# Mutating a minibinder against Flavobacterium TonB

The target was the protein TonB from Flavobacterium.

Target sequence: MIKKMLFVLALILKANISWSQEITVTKEEVIKEEIVPFPVLEDVPVFPGCEEEARNKKLTCFQEKLSEHISKNFNYPKEARKKKIQGRVSVIFVINAEGKIEIISTKVPEGCELLETEAIRIISLLPKMEPGKFRGETVSTKYLQPIIFNLK

Starting binder sequence: DDEEVDSMSPEELKAFLKKLKKAYRKVMRGLKALKKRAKEAGDDDAAEEVQRLILYVFMTYEEFLMKYEPQ

All structures and binding changes described here were predicted by computer, and none was measured in the lab.

## Step 1: Glu62Asp/Leu65Ile

In the binder's second helix, Glu62 formed a salt bridge with TonB's Arg88 and lay against its Leu144, while Leu65 grazed TonB's Lys107. The pair of mutations was predicted to weaken binding, so the starting design remained the parent.

Asp62 kept both contacts and Ile65 made no lasting one, which explained little. Both replacements favor helices less, a possible cost.

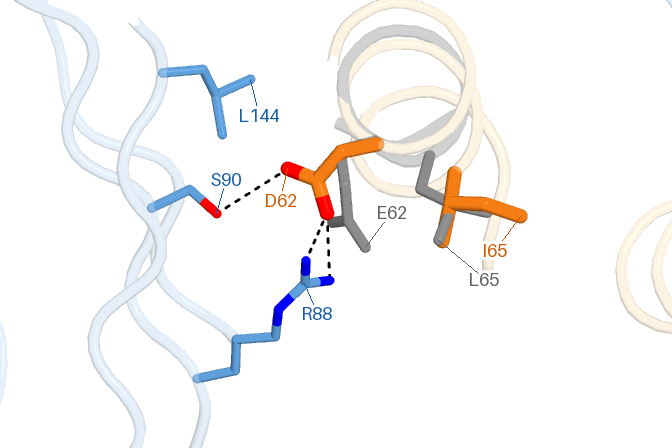
Glu62Asp/Leu65Ile, with old side chains in gray, new ones in orange, and TonB's Arg88, Ser90 and Leu144 in blue. The close-ups each come from a single predicted structure, whose polar contacts are dashed; the text counts only contacts that most of the models share.

## Step 2: Val27Thr/Gln71Asn

Val27, in the binder's first helix, rested on TonB's Ile12, and the terminal Gln71 brushed TonB's Lys107, Pro109 and Glu110. What these mutations produced was tighter predicted binding, and the variant became the parent.

Thr27 only skimmed TonB's Leu13, and Asn71 settled against its Glu110. The binder shifted, and its Arg52 gained a hydrogen bond to TonB's backbone at Glu42. Either mutation could have been responsible.

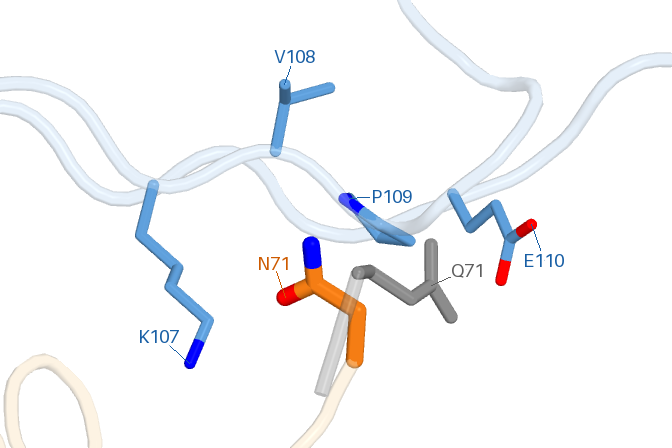
Gln71Asn beside TonB's Lys107, Pro109 and Glu110.

## Step 3: Tyr56Trp/Glu63Leu

On the second helix, Tyr56 touched TonB's Pro39, while Glu63 touched TonB's Ile92 and paired with its Lys142. The binding outlook was computed to be negative, and the parent was kept.

Trp56 found no additional partner. Leu63 met TonB's Ile92 and Leu144 but could not form the salt bridge, and binder Arg52 lost its newly gained bond. The added hydrophobic surface may not have repaid these polar losses.

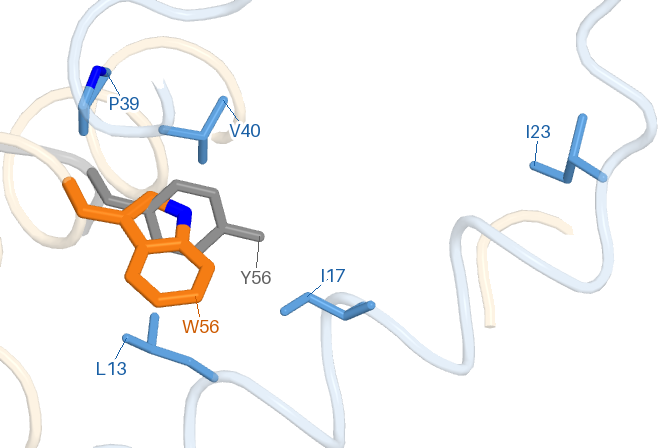
Tyr56Trp near TonB's Pro39 and Val40.

## Step 4: Lys26Ala/Met66Phe

The binder's Lys26 had no stable target contact, whereas its Met66 lay across TonB's Ser90, Ile92, Thr106 and Lys107. The variant's modelled grip was looser than the parent's, and it was dropped.

Phe66 also reached TonB's Ser105, and its backbone bonded to TonB's Lys107. However, the binder moved, and its Met59 and Glu63 lost packing, perhaps the price of fitting a rigid ring among these neighbors.

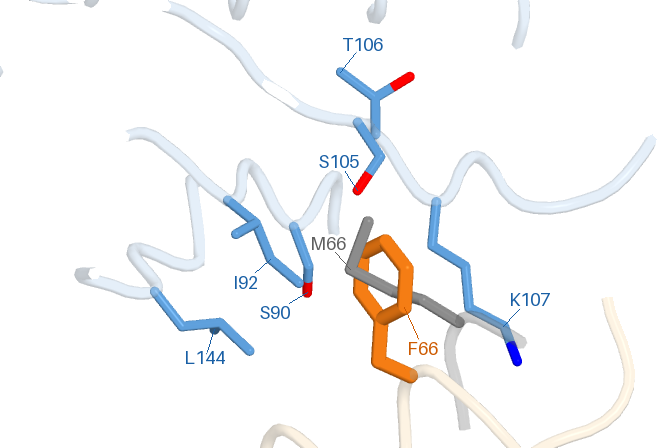
Met66Phe with TonB's Ser90, Ile92, Ser105 and Lys107.

## Step 5: Tyr56Glu/Met66Glu

Acids replaced the binder residues covering TonB's Pro39 and its Ile92 patch. The prediction marked the pair as strongly affinity-reducing, and the parent stayed.

Glu56 still met TonB's Pro39, but Glu66 hardly engaged the patch, and nearby contacts fell away. Burying a charge is costly, which probably made glutamate a poor substitute for methionine.

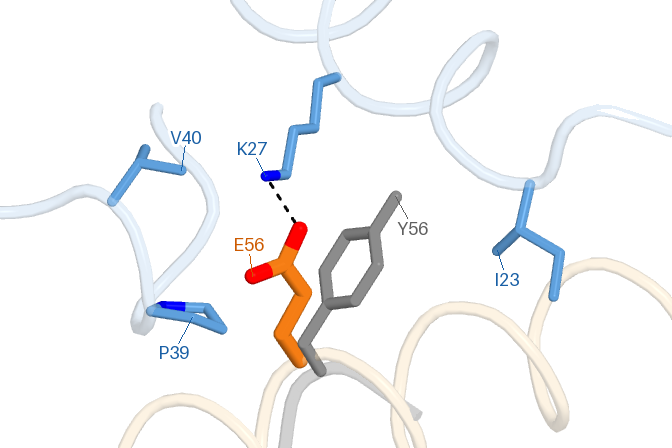
Tyr56Glu near TonB's Pro39 and Val40.

## Step 6: Glu62Gln/Glu63Trp/Leu65Gln/Glu69Gln

Binder Glu62 and Glu63 formed salt bridges with TonB's Arg88 and Lys142, and the backbones of binder Leu65 and Glu69 bonded to TonB's Lys107. The mutations were predicted to weaken binding greatly and were discarded.

No reliable bound arrangement emerged. Stripping acids from a segment facing basic residues was a plausible cause, as was the tryptophan's bulk.

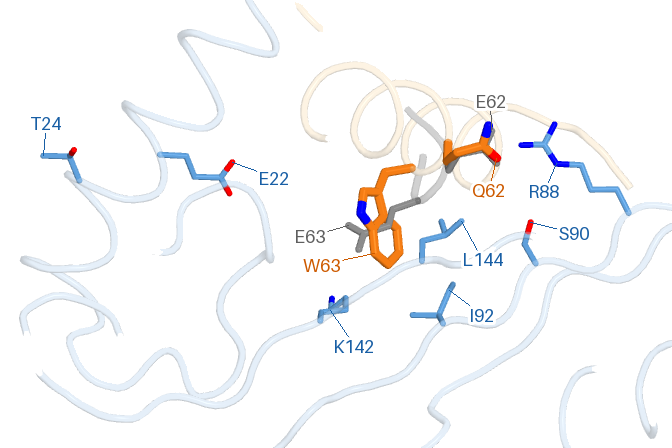
Glu62Gln/Glu63Trp with TonB's Arg88, Ile92, Lys142 and Leu144.

## Step 7: Leu31Arg/Ala46Arg/Leu55Val/Met66Gln

Binder Leu31 and Ala46 lacked steady target partners, Leu55 nestled among TonB's Phe38, Pro39 and Tyr143, and Met66 covered TonB's Ile92 patch. What the set produced was far weaker predicted binding, leaving the parent in place.

Arg31 paired with TonB's Glu22, but Val55 no longer reached TonB's Pro39, and Gln66 let go of its Ser90 and Ile92. Binder Glu48 also lost hydrogen bonds. These losses likely outweighed the new salt bridge.

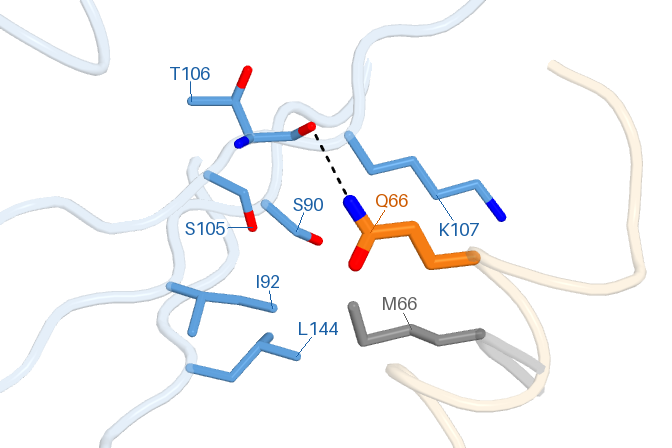
Met66Gln with TonB's Ile92, Thr106 and Lys107.

## Step 8: Leu34Gly/Asp44Ile/Val50Pro/Arg52Gln

Binder Asp44 paired with TonB's Lys57, and Arg52 bonded to TonB's backbone at Pro39, Leu41 and Glu42. Binder Leu34 and Val50 made no lasting contact. The variant's predicted grip was looser, and it was set aside.

Ile44 gave up the salt bridge, and Gln52 the bond to TonB's Glu42. Gly34 and Pro50 gained no partners and may have destabilized their helices.

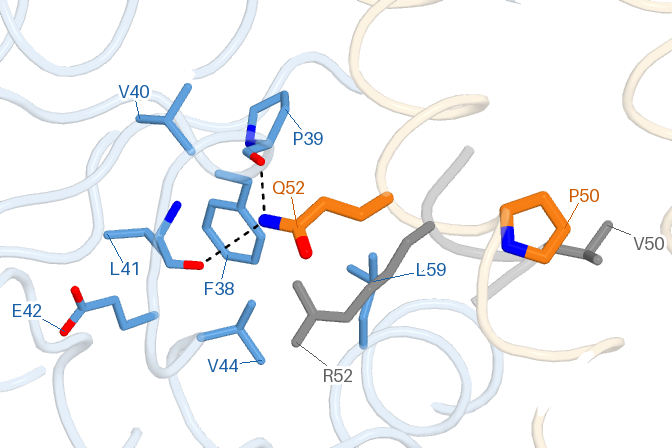
Arg52Gln/Val50Pro near TonB's Pro39, Leu41, Glu42 and Leu59.

## Step 9: Asp1Thr/Leu34Val/Ala46Lys/Val50Arg

Of these binder positions, only Asp1 consistently touched TonB, at Trp19. The combination was computed to be affinity-reducing and was not retained.

None of the new residues engaged the target, and the binder's Arg52 lost its bond to TonB's Glu42 as the pose changed. The effect may have been partly indirect.

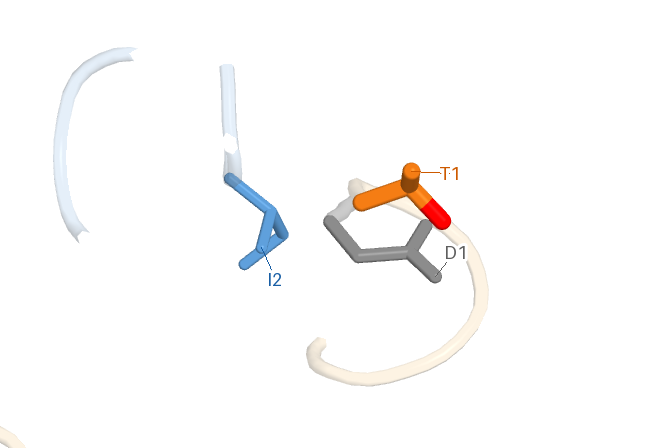
Asp1Thr near TonB's Ile2, with the old binder overlaid on the new pose.

## Step 10: Leu55Phe/Glu63Asp/Glu69Lys/Asn71Glu

Binder Leu55 sat against TonB's Phe38 cluster, and Glu63 paired with TonB's Lys142. In the binder's tail, Glu69 and Asn71 met TonB's Lys107 and Glu110. The mutations sharply weakened predicted binding, so the parent stood.

The complex was too uncertain to show contacts. Lys69 and Glu71 could each have faced a like charge, suggesting repulsion.

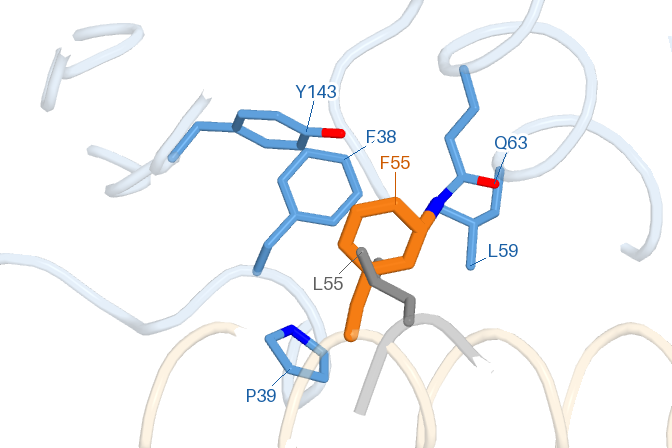
Leu55Phe among TonB's Phe38, Pro39, Leu59 and Tyr143.

## Step 11: Leu34Trp/Gln51Asp/Leu55Phe/Met66Tyr

Binder Gln51 touched TonB's Leu59 and bonded to its Gln63. Binder Leu55 and Met66 occupied their patches, while Leu34 had no steady partner. The variant's modelled grip was much looser, and it was rejected.

Phe55 and Tyr66 both added contacts, Trp34 made none, and Asp51 switched to TonB's Thr60. Yet binder Glu48 lost its bonds to TonB's backbone at Lys58 and Leu59. The larger rings may have levered the helix off that anchor.

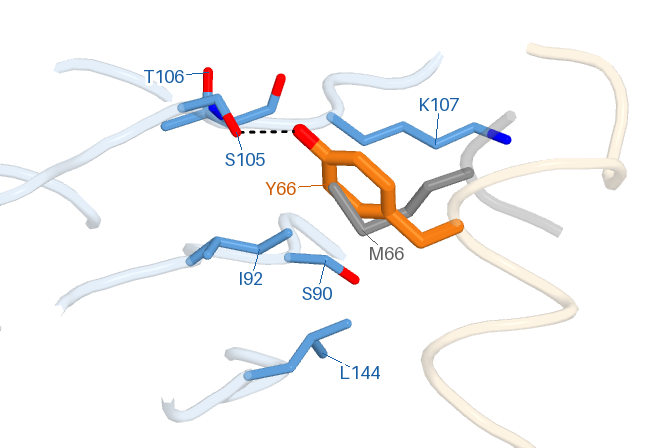
Met66Tyr with TonB's Ile92, Ser105, Thr106 and Lys107.

## Step 12: Leu34Ile/Val50Glu/Phe64Pro/Glu69Asp

Among these binder residues, only Glu69 held the target, through its backbone bond to TonB's Lys107. The prediction classed the set as strongly affinity-reducing, and the parent was unchanged.

Asp69 kept that bond and the others gained nothing, so contacts did not explain the drop. Proline lacks the amide hydrogen a helix needs, and Pro64 may have distorted the binding helix.

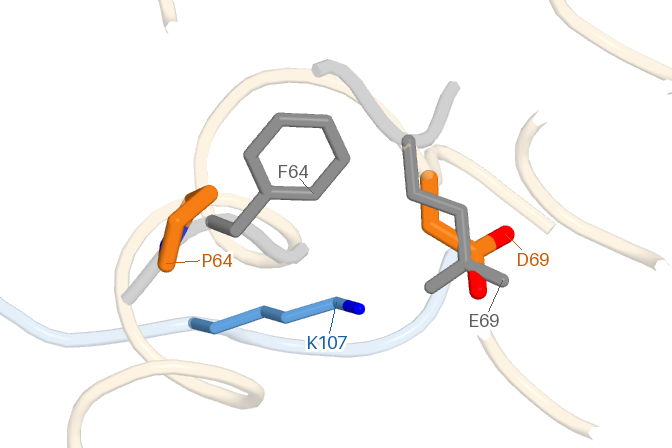
Phe64Pro/Glu69Asp near TonB's Lys107, with the old binder overlaid on the new pose.

## Step 13: Met59Gln/Glu62His/Met66Phe/Glu69Asp

Binder Met59 lay against TonB's Pro39, Lys142, Tyr143 and Leu144. Binder Glu62, Met66 and Glu69 engaged TonB's Arg88, Ile92 patch and Lys107, respectively. The computed binding outlook was positive, and this variant became the parent.

Gln59 bonded to TonB's backbone at Leu144, His62 rested on TonB's Leu144 and Pro146, and Phe66 also reached that leucine. Asp69 took over the salt bridge to TonB's Arg88. Met66Phe and Glu69Asp had each appeared in a losing variant, so any benefit from them probably depended on context.

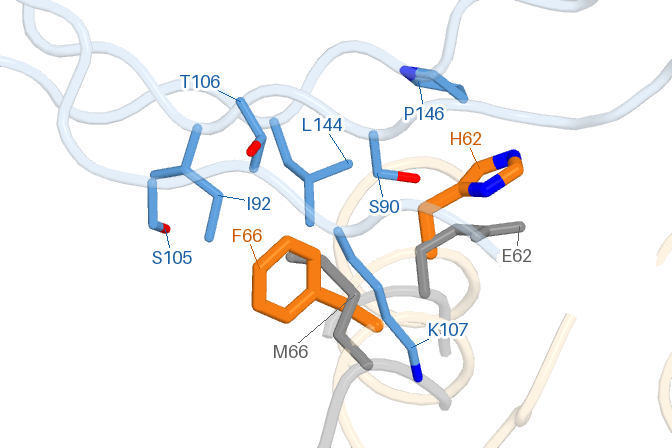
Met66Phe/Glu62His with TonB's Ile92, Lys107, Leu144 and Pro146.

## Step 14: Asp45His/Phe66Tyr/Lys67Trp/Asp69Arg

Binder Asp45 bonded to TonB's Asn56, Phe66 covered its Ile92 patch, Lys67 grazed its Lys107, and Asp69 paired with its Arg88. The variant's expected grip was far looser than the new parent's, and it was dropped.

No dependable pose was found. Arg69 may have turned attraction to TonB's Arg88 into repulsion, though the other mutations could have contributed.

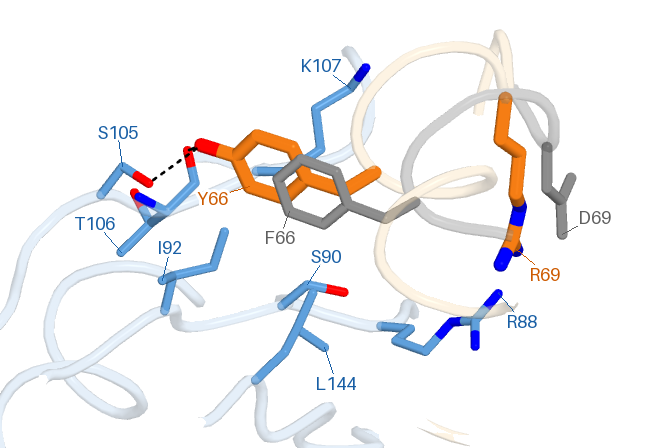
Phe66Tyr/Asp69Arg with TonB's Arg88, Ile92 and Lys107.

## Step 15: Ser7Gly/Lys26Ala/Gly30Pro/Phe64Leu

These binder residues, spread over the opening loop and both helices, had no persistent target contact. The set was predicted to be affinity-enhancing and was carried forward.

The replacements made no steady contact either. The binder shifted, bringing its Phe66 onto TonB's Ser105, while its Lys35 and Leu65 lost hydrogen bonds. That exchange did not clearly explain the gain, which may have come from altered packing within the binder.

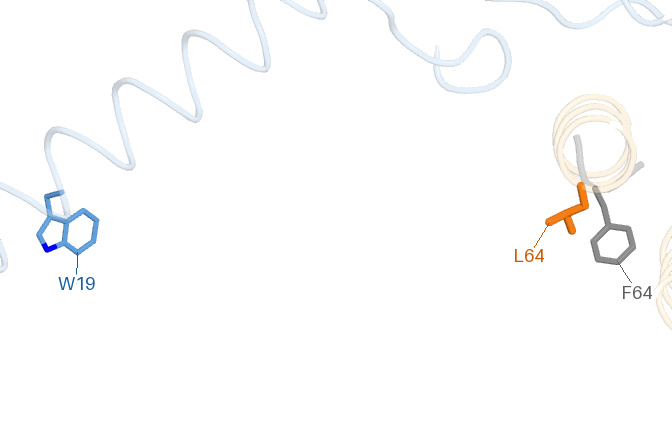
Phe64Leu with TonB's Trp19.

## Step 16: Tyr56Phe/Leu65Phe

Binder Tyr56 rested on TonB's Pro39, and Leu65 brushed TonB's Arg88 and Lys107. The pair greatly weakened predicted binding, and the parent was retained.

Phe56 additionally reached TonB's Pro37, while Phe65 found no partner. Binder Arg52, Leu55 and Gln59 lost contacts with TonB's Pro39, and Arg52 approached TonB's like-charged Arg55. Conservative-looking mutations had apparently unseated the helix.

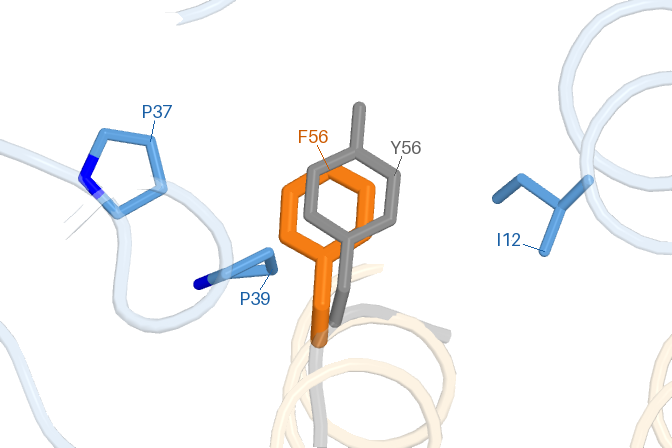
Tyr56Phe near TonB's Pro37 and Pro39, with the old binder overlaid on the new pose.

## Step 17: Glu4Val/Lys39Glu

Neither Glu4, in the binder's opening loop, nor Lys39, in its first helix, steadily touched TonB. What the mutations produced was essentially unaltered predicted binding, so the parent stayed.

Although the pose moved, both new residues remained outside the interface, which probably explained the tolerance.

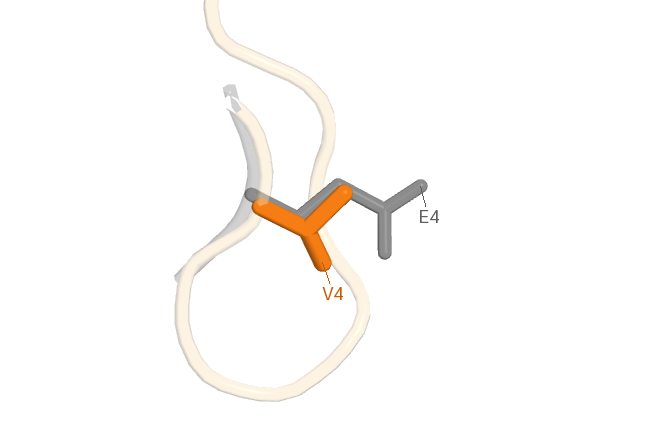
Glu4Val, with the old binder overlaid on the new pose and no TonB residue close enough to draw.

## The final design

The best design came from step 15 and carried Ser7Gly/Lys26Ala/Val27Thr/Gly30Pro/Met59Gln/Glu62His/Phe64Leu/Met66Phe/Glu69Asp/Gln71Asn. Its predicted binding was far better than the starting design's, and its interface was modelled with confidence.

Final binder sequence: DDEEVDGMSPEELKAFLKKLKKAYRATMRPLKALKKRAKEAGDDDAAEEVQRLILYVFQTYHELLFKYDPN

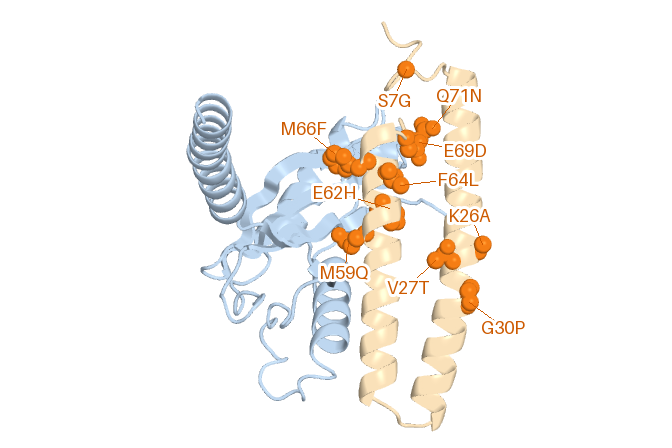
The final complex, with TonB in pale blue, the binder in pale orange and mutated side chains as orange spheres.

## What TonB wanted from a binder

The predictions favored a long binding helix with polar anchors at both ends. At one end, the binder's acidic Asp44, Asp45 and Glu48, with Gln51, held TonB's stretch from Asn56 to Gln63. Just beyond the other, Asp69 paired with TonB's Arg88.

Between them, the favored binder had a hydrogen-bond donor, Arg52, facing TonB's backbone, with aliphatic Leu55 and aromatic Tyr56 on TonB's Pro39. The binder's Phe58 and His62 rings met TonB's Pro146, its Gln59 amide bonded to TonB's Leu144 backbone, and its nonpolar Phe66 covered TonB's Ile92 patch.

The predictions disfavored variants with polar side chains or tyrosine at binder position 66, positive charge at 69, proline in the second helix, or replacements for Leu55, Tyr56, Glu63 or Leu65. Because mutations always came in groups, each of these preferences remained an inference.